Biochemist: The target is S-adenosylmethionine decarboxylase proenzyme, and the binder is a 69-residue minibinder.

The target sequence: MNALAQLGMVSEHPSNNQISSAPFSSEDDRKDYFVEKDGMKFAGTHLLVDLWDARNLDDPAQIDRTLCEAAVTAGATILHSHFHHFTPNGGVSGVVVLAESHISIHTWPERNFAAVDIFMCGACDPHLAIPVMQRLFQAGRIEVDEQRRGRVQL

The starting binder: DLYEMLASMPDEDLFRLFFIIDRLAREAEESGADSAERQALYRILSNIYRIFSRRPDLQDRYREWAAQQ

Structure prediction before any mutation:
């Protein structure tokens, strides 16, 4: 297991470490790469972002640069990206693969609309991607839905 | 916390703040400001987008207000 992959997580409840009281329970003593935030423990934050009245939705290279900048701003590390340009309508579908995360997009240039899906773990804050995307896609209206994935009982 | 402070502002004060912070963020990008300065501005903007997501009518009102500036 790549024990170092989850750097920057809030690793434990600050005042309580008796979770590991079971005789052979090594799970509580192992590095836990889940995030602890707002009294919850979970795998990562998933944002569904709708960009309305948006521009710059039909050039895969420009979209790639925009999403990569958004990802870096959110604290993510980029591993790979791939974008497909649908001809003749000009829409773009693509993904940016991040260390233990991703961003995906599908655009409708003819409707000035893009659907973006951001999943980030660890110390990343996917909300920081939103101002970057708004500015570079020139979105007039943004709708965000947030889901915390992999919630565990404490 | 920052979200709750912003969410408690009168609507028009929030609009003015958002308008100013959005401009400062664009200027910081264009001037090559360091990542710490840009990230501070982005934290404010992102919290306002979270407020807008919970109050969609407010985002529409902001767009109308901003168009008159």
């Amino acid at each position: 297991m790549n024990a170092l992959a989850q750097l920057g997580m809030v690793s434990e409840h600050p005042s309580n470490n008796q979770i590991s009281s079971a005789p052979f329970s090594s799970e509580d003593d192992r590095k836990d790469y889940f995030v602890e935030k707002d009294g919850m423990k979970f795998a990562g934050t998933h944002l569904l972002v709708d960009l309305w009245d948006a521009r710059n939705l039909d050039d895969p290279a420009q979209i790639d640069r925009t999403l990569c900048e958004a990802a870096v701003t959110a604290g993510a590390t980029i591993l790979h990206s791939h974008f497909h340009h649908f001809t003749p309508n000009g829409g773009v579908s693509g993904v940016v693969v991040l260390a233990e995360s991703h961003i995906s997009i599908h655009t409708w240039p003819e409707r000035n609309f893009a659907a973006v899906d951001i999943f980030m773990c660890g110390a990343c804050d996917p909300h920081l991607a939103i101002p970057v995307m708004q500015r570079l896609f020139q979105a007039g209206r943004i709708e965000v839905d947030e889901q915390r994935r992999g919630r565990v009982q404490l | 916390d920052l979200y709750e402070m912003l969410a408690s502002m009168p609507d028009e004060d929030l609009f003015r703040l958002f308008f100013i912070i959005d401009r400062l963020a664009r200027e910081a990008e264009e001037s090559g400001a360091d990542s710490a300065e840009r990230q501070a501005l982005y934290r404010i903007l992102s919290n306002i987008y979270r407020i807008f997501s919970r109050r969609p009518d407010l985002q529409d009102r902001y767009r109308e207000w901003a168009a008159q500036q």

What is the site like?

Structural biologist: The target offers a helical surface, including Glu69, Val72, Thr73 and the stretch from His127 to Arg135, beside strand residues from Gly140 to Glu146. The binder meets it with helices 2, 3 and 4. Nothing here is measured in a lab: the structures are computed, and each effect is judged from the predicted interface.

Biochemist: What does the first trial's replacement in the binder, Q59R, do to binding?

Structural biologist: Predicted binding becomes far weaker. Gln59, in helix 4, rests against target Arg141 and Ile142 and hydrogen-bonds to the latter's backbone. With arginine, no reliable pose emerges, perhaps because it is longer and repels Arg141.

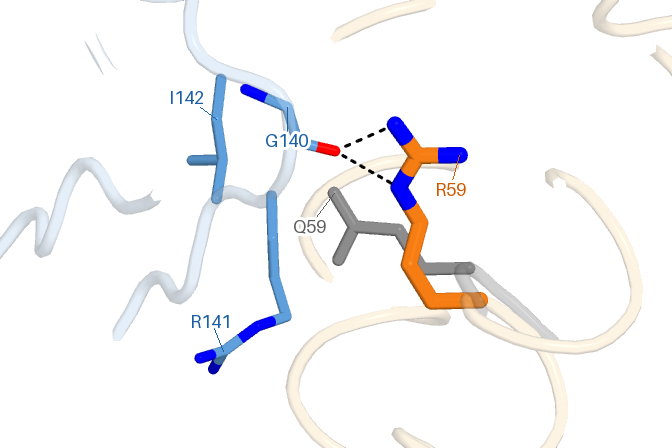
Q59R near target Gly140, Arg141 and Ile142, with the old side chain gray, the new one orange and target residues blue. Each close-up shows one of several predicted models, with close polar atoms joined by dashes; some don't hold up in repeat predictions, and the text doesn't count them.

Biochemist: Is binding worse or better with S46Q?

Structural biologist: Worse, as modelled. Ser46, in helix 3, fits against target His127 and Pro131. With glutamine the binder docks differently, placing that residue on target Asp64, which suggests the original spot has little room.

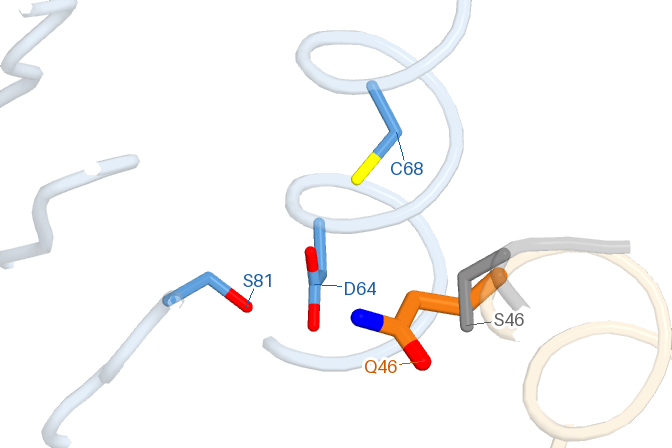
S46Q with target Asp64, Cys68 and Ser81, the old binder laid onto the new pose.

Biochemist: I need a binder at least as good as the running best. Does S53V with P56E clear that bar?

Structural biologist: No, it is predicted to fall short. In helix 3, Val53 still touches target Val144 but lacks serine's hydrogen bond to its backbone. In helix 4, Pro56 grazes target Arg141, whereas Glu56 finds no lasting partner. Binder Gln39 also leaves target Leu128. Either replacement could be responsible.

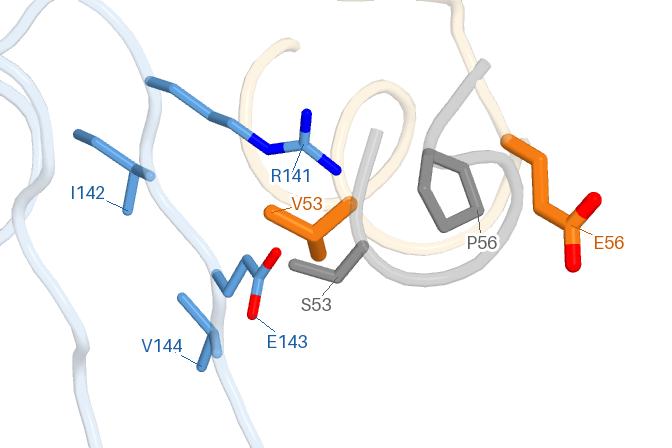
S53V and P56E beside target Arg141 through Val144.

Biochemist: What happens with S46W and S53R together?

Structural biologist: Computed binding becomes far weaker, with no dependable pose. Both helix 3 serines sit directly against the target, so crowding is plausible, though this trial cannot separate their effects.

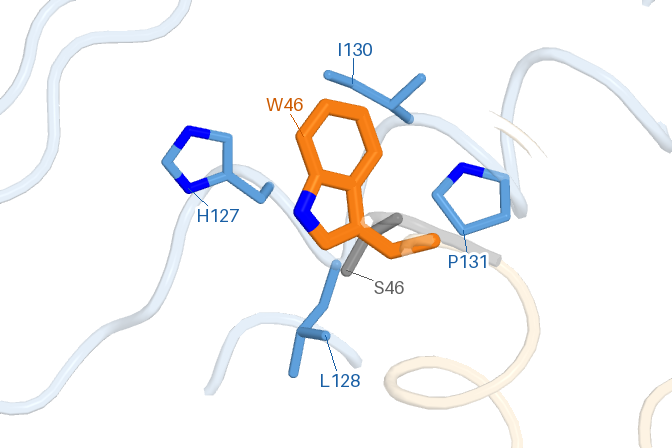
S46W with target His127, Leu128, Ile130 and Pro131.

Biochemist: Is binding worse or better with M9L and Q39R?

Structural biologist: Better, by prediction, and both enter the running best. Binder position 9, in a loop, has no steady target contact either way. In helix 3, Gln39 lies against target Leu128, while Arg39 only brushes it and Thr73. Binder Arg50 gains a salt bridge to target Glu146, and binder Arg26 leaves target Arg135. The new bridge may help, but neither replacement can take sole credit.

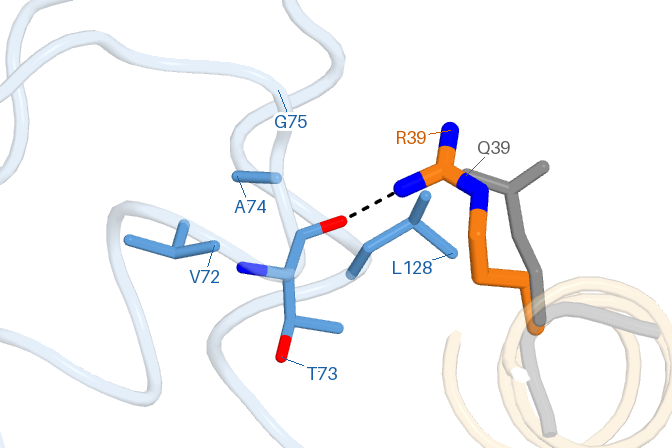
Q39R with target Val72 through Gly75 and Leu128.

Biochemist: Does adding R43M at least match that running best?

Structural biologist: No, its predicted binding falls far short, without a reliable pose. Arg43, in helix 3, only skims target Leu128 here, so its contacts do not explain so large a loss.

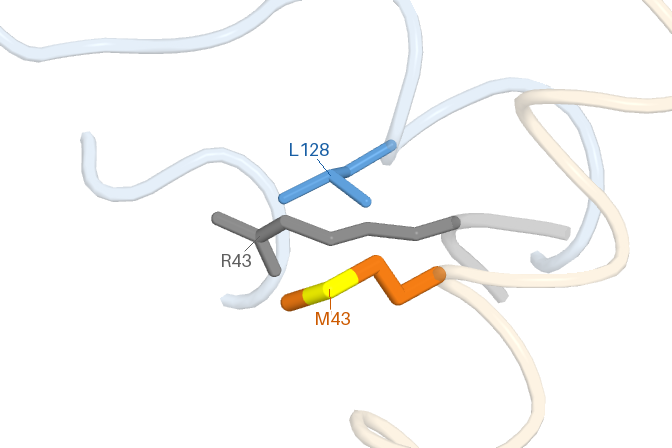
R43M beside target Leu128.

Biochemist: What consequence do A25S and E30R have?

Structural biologist: Binding is expected to weaken. Neither helix 2 position steadily touches the target, before or after. Yet the pose shifts, costing binder Gln59 its packing against target Ile142 and binder Asp60 its salt bridge to target Arg141. The effect seems indirect.

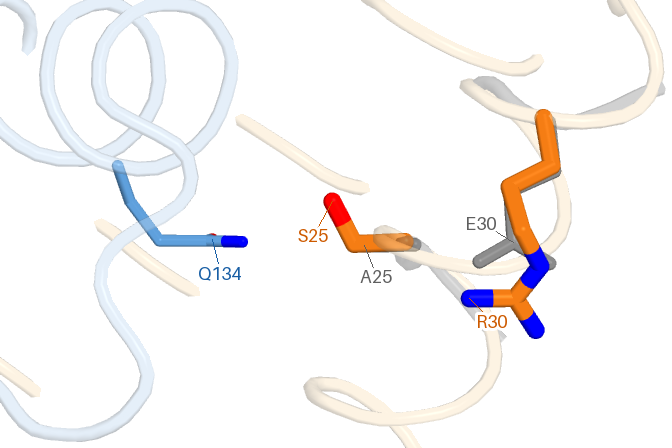
A25S and E30R with target Gln134, the old binder laid onto the new pose.

Biochemist: Are Y42W and R50Y together worse or better?

Structural biologist: Far worse in the prediction, with no trustworthy pose. In helix 3, Tyr42 nestles against target Thr73, Pro131 and Val132, while Arg50 lies on target His127 and pairs with Glu146. Tryptophan may be too bulky, and tyrosine cannot form that salt bridge; either could matter.

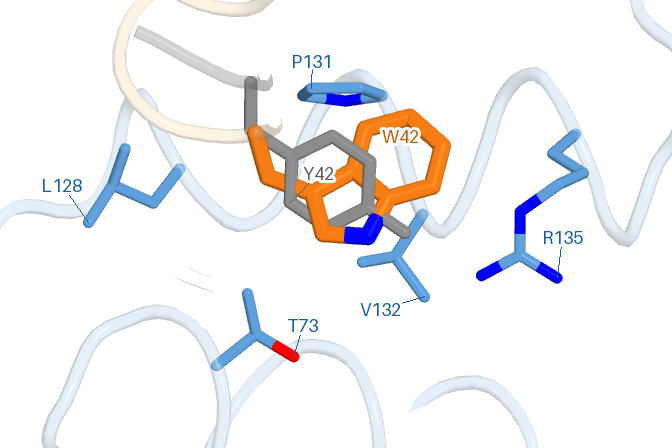
Y42W with target Thr73, Leu128, Pro131, Val132 and Arg135.

Biochemist: Is the E29Q variant at least as good as the running best?

Structural biologist: No, modelled binding falls short. Glu29, in helix 2, forms a salt bridge with target Arg135, despite lying near the like-charged target Glu69. Glutamine keeps the packing but loses the bridge. Binder Arg43 gains one to target Asp125, apparently without making up the difference.

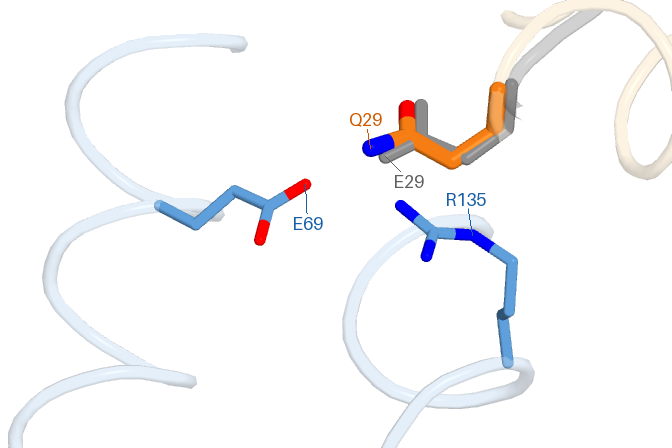
E29Q with target Glu69 and Arg135.

Biochemist: How does Q59Y affect binding?

Structural biologist: Predicted binding weakens. Tyrosine rests on target Gly140, giving up glutamine's packing and its hydrogen bond to target Ile142. Salt bridges from binder Asp60 to target Arg141 and binder Arg63 to target Asp53 also go. Since arginine loses too, glutamine's size and amide seem suited to this strand.

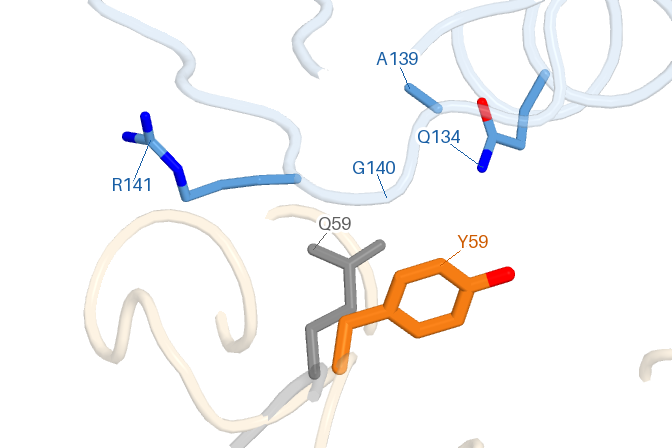
Q59Y with target Gln134, Ala139, Gly140 and Arg141, the old binder laid onto the new pose.

Biochemist: Is binding worse or better with S35R?

Structural biologist: Better, as computed, so it joins the running best. Ser35, in helix 3, has no steady target partner, but arginine reaches target Val72. Binder Arg39 also gains a hydrogen bond to that valine's backbone. The longer side chain probably extends the interface.

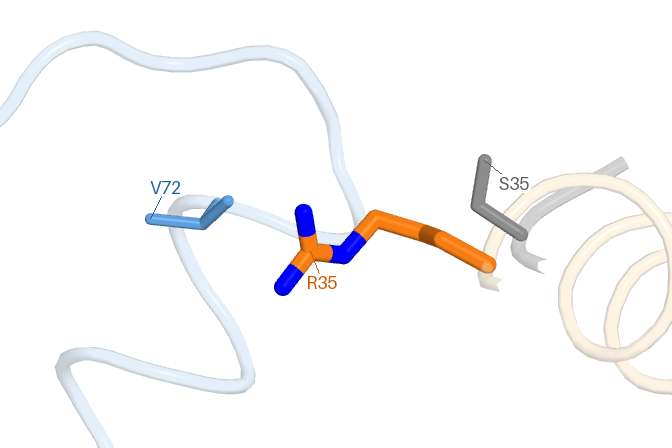
S35R beside target Val72.

Biochemist: Does D22Y meet that new standard?

Structural biologist: No, it is predicted to fall far short. Neither residue at this helix 2 position holds a target contact, but the pose shifts and binder Arg39 loses its hydrogen bond to target Val72. The contacts leave the size of the drop unexplained.

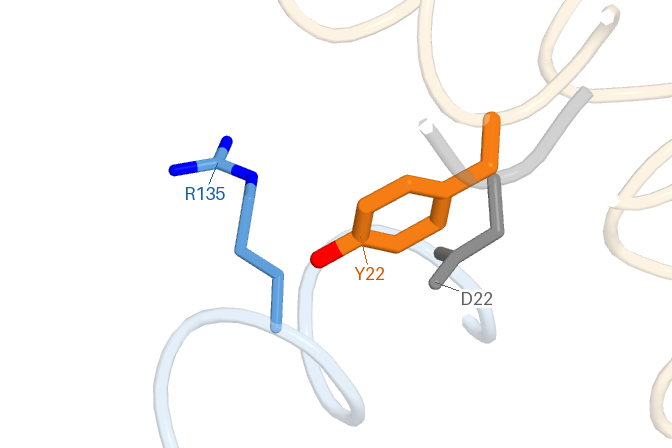
D22Y with target Arg135.

Biochemist: What does E29S do?

Structural biologist: Modelled binding weakens. Serine touches target Arg135 without the salt bridge, and binder Arg39 loses its hold on target Val72 and Thr73. New hydrogen bonds join binder Arg26 to target Gln134 and binder Tyr42 to target Arg135. As with glutamine, the missing negative charge seems to outweigh the gains.

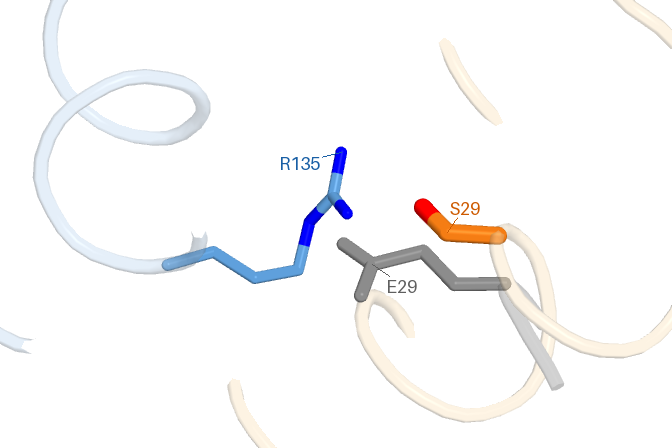
E29S beside target Arg135.

Biochemist: Is R54K worse or better?

Structural biologist: Neither; predicted binding is about the same, and the running best keeps Arg54. Both side chains are positive, and neither engages the target from this helix 3 position. Binder Tyr49 gains contact with target Pro131, while binder Arg50 loses its bridge to target Glu146, suggesting that bridge is dispensable.

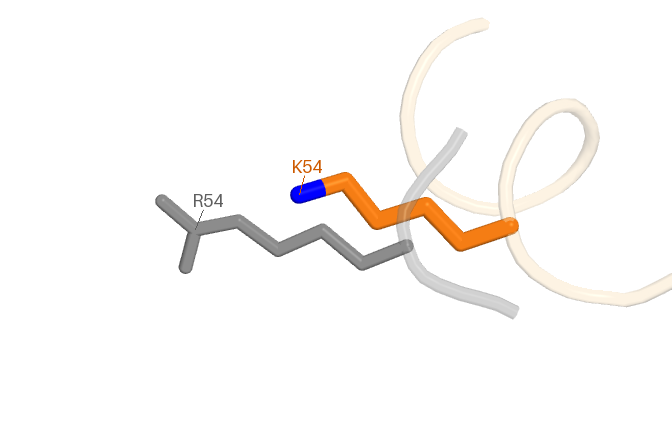
R54K, with no target residue close enough to draw.

Biochemist: Does E29K with Y42Q hold up against the running best?

Structural biologist: No, computed binding falls far short. The binder docks differently, and neither new residue keeps a target contact. Lysine may repel target Arg135, and glutamine lacks the ring that covers target Thr73, Pro131 and Val132, but their shares are unknown.

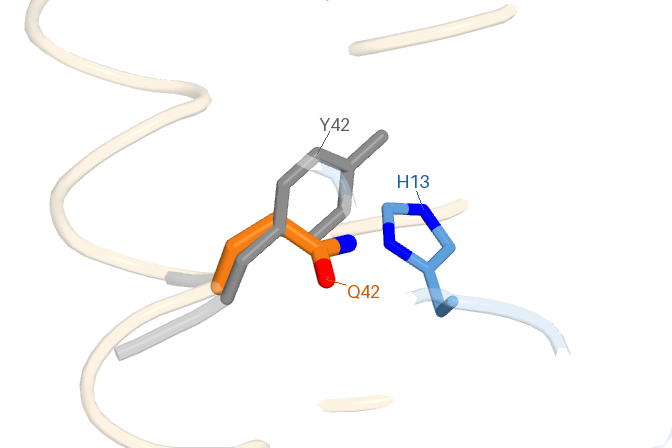
Y42Q with target His13, the old binder laid onto the new pose.

Biochemist: What consequence does Y42A have?

Structural biologist: Binding is predicted to weaken. Alanine merely grazes target Thr73, Leu128 and Pro131, probably underfilling tyrosine's space. Binder Tyr49 gains packing on target Pro131, but binder Arg39 and Ser53 lose theirs on target Thr73 and Val144, respectively.

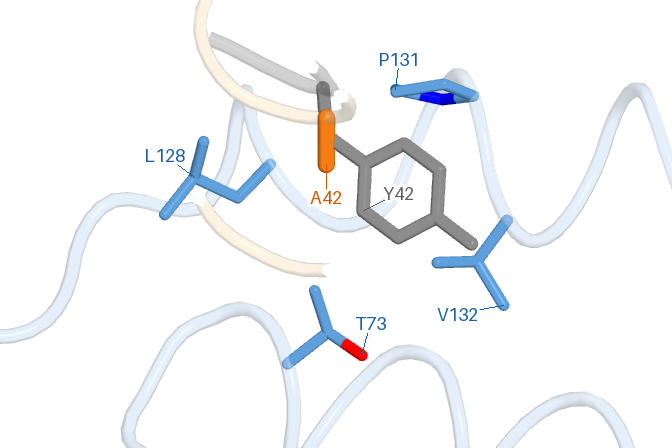
Y42A with target Thr73, Leu128, Pro131 and Val132.

Biochemist: Is binding worse or better with S31A?

Structural biologist: Better, by prediction, and it is carried forward. Neither residue steadily touches the target, so contacts do not explain the gain. Alanine favors helices and might stabilize the binder's helix 2, where it sits.

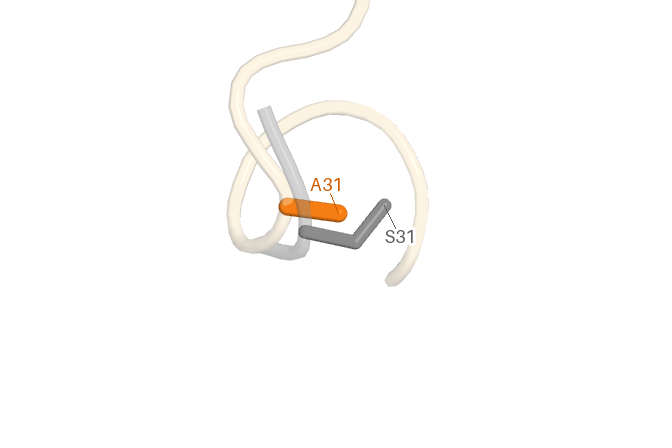
S31A, with no target residue close enough to draw.

Biochemist: Does M5A with R35L reach the level of the running best?

Structural biologist: Yes, it roughly matches it in predicted binding, though neither replacement is kept. Position 5, in helix 1, has no lasting target contact either way. Binder Arg35 now forms a salt bridge with target Glu69 and lies against Val72 and Thr73; leucine retains only Thr73. Reach may matter more than charge, although M5A could mask a loss.

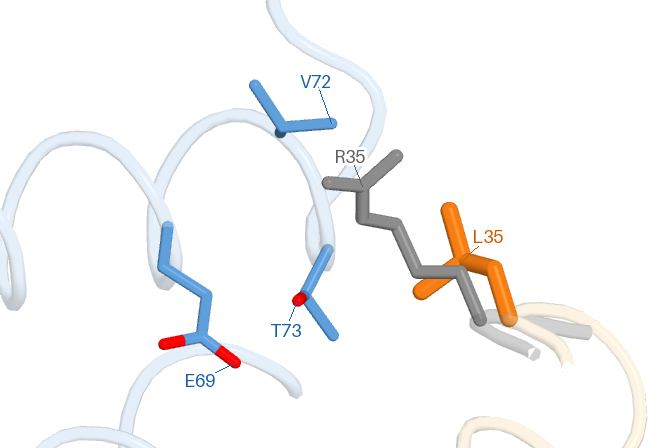
R35L with target Glu69, Val72 and Thr73.

Biochemist: Which design is best overall?

Structural biologist: The one carrying M9L, S31A, S35R and Q39R. It is predicted to bind far better than the start, with a confidently modelled interface.

Its sequence: DLYEMLASLPDEDLFRLFFIIDRLAREAEEAGADRAERRALYRILSNIYRIFSRRPDLQDRYREWAAQQ

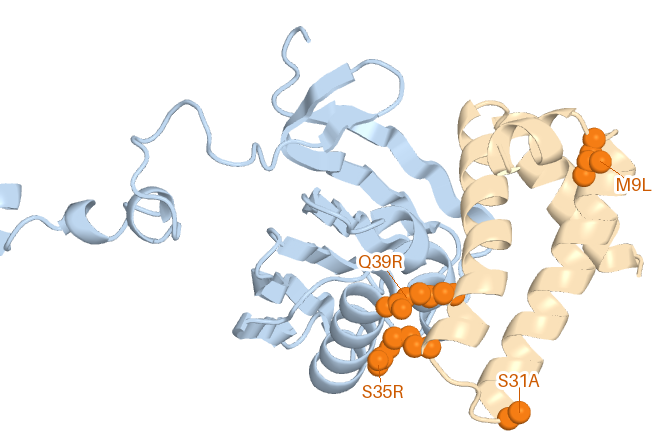
The whole final complex, with the target pale blue, the binder pale orange and side chains that differ from the start as orange spheres.

Biochemist: So what does this target want from a binder?

Structural biologist: The predictions favor a closely fitted helix 3, with Tyr42 covering target Thr73, Pro131 and Val132, and a small Ser46 against target His127 and Pro131. Binder Leu45 and Tyr49 add nonpolar packing, though no trial varies them. Along the target's strand, binder Ser53 and Gln59 supply polar groups that hydrogen-bond to the backbone.

Around that core, they favor a negative Glu29 facing target Arg135, a long side chain at binder position 35, Arg39 reaching target Val72 and Thr73, and keeping binder Arg43. Binder Asp22, which pairs with target Arg135 in the final model, also fares better than tyrosine, and alanine suits binder position 31. They argue against enlarging binder positions 46 or 59, removing the ring at 42, or giving up the negative charge at 29.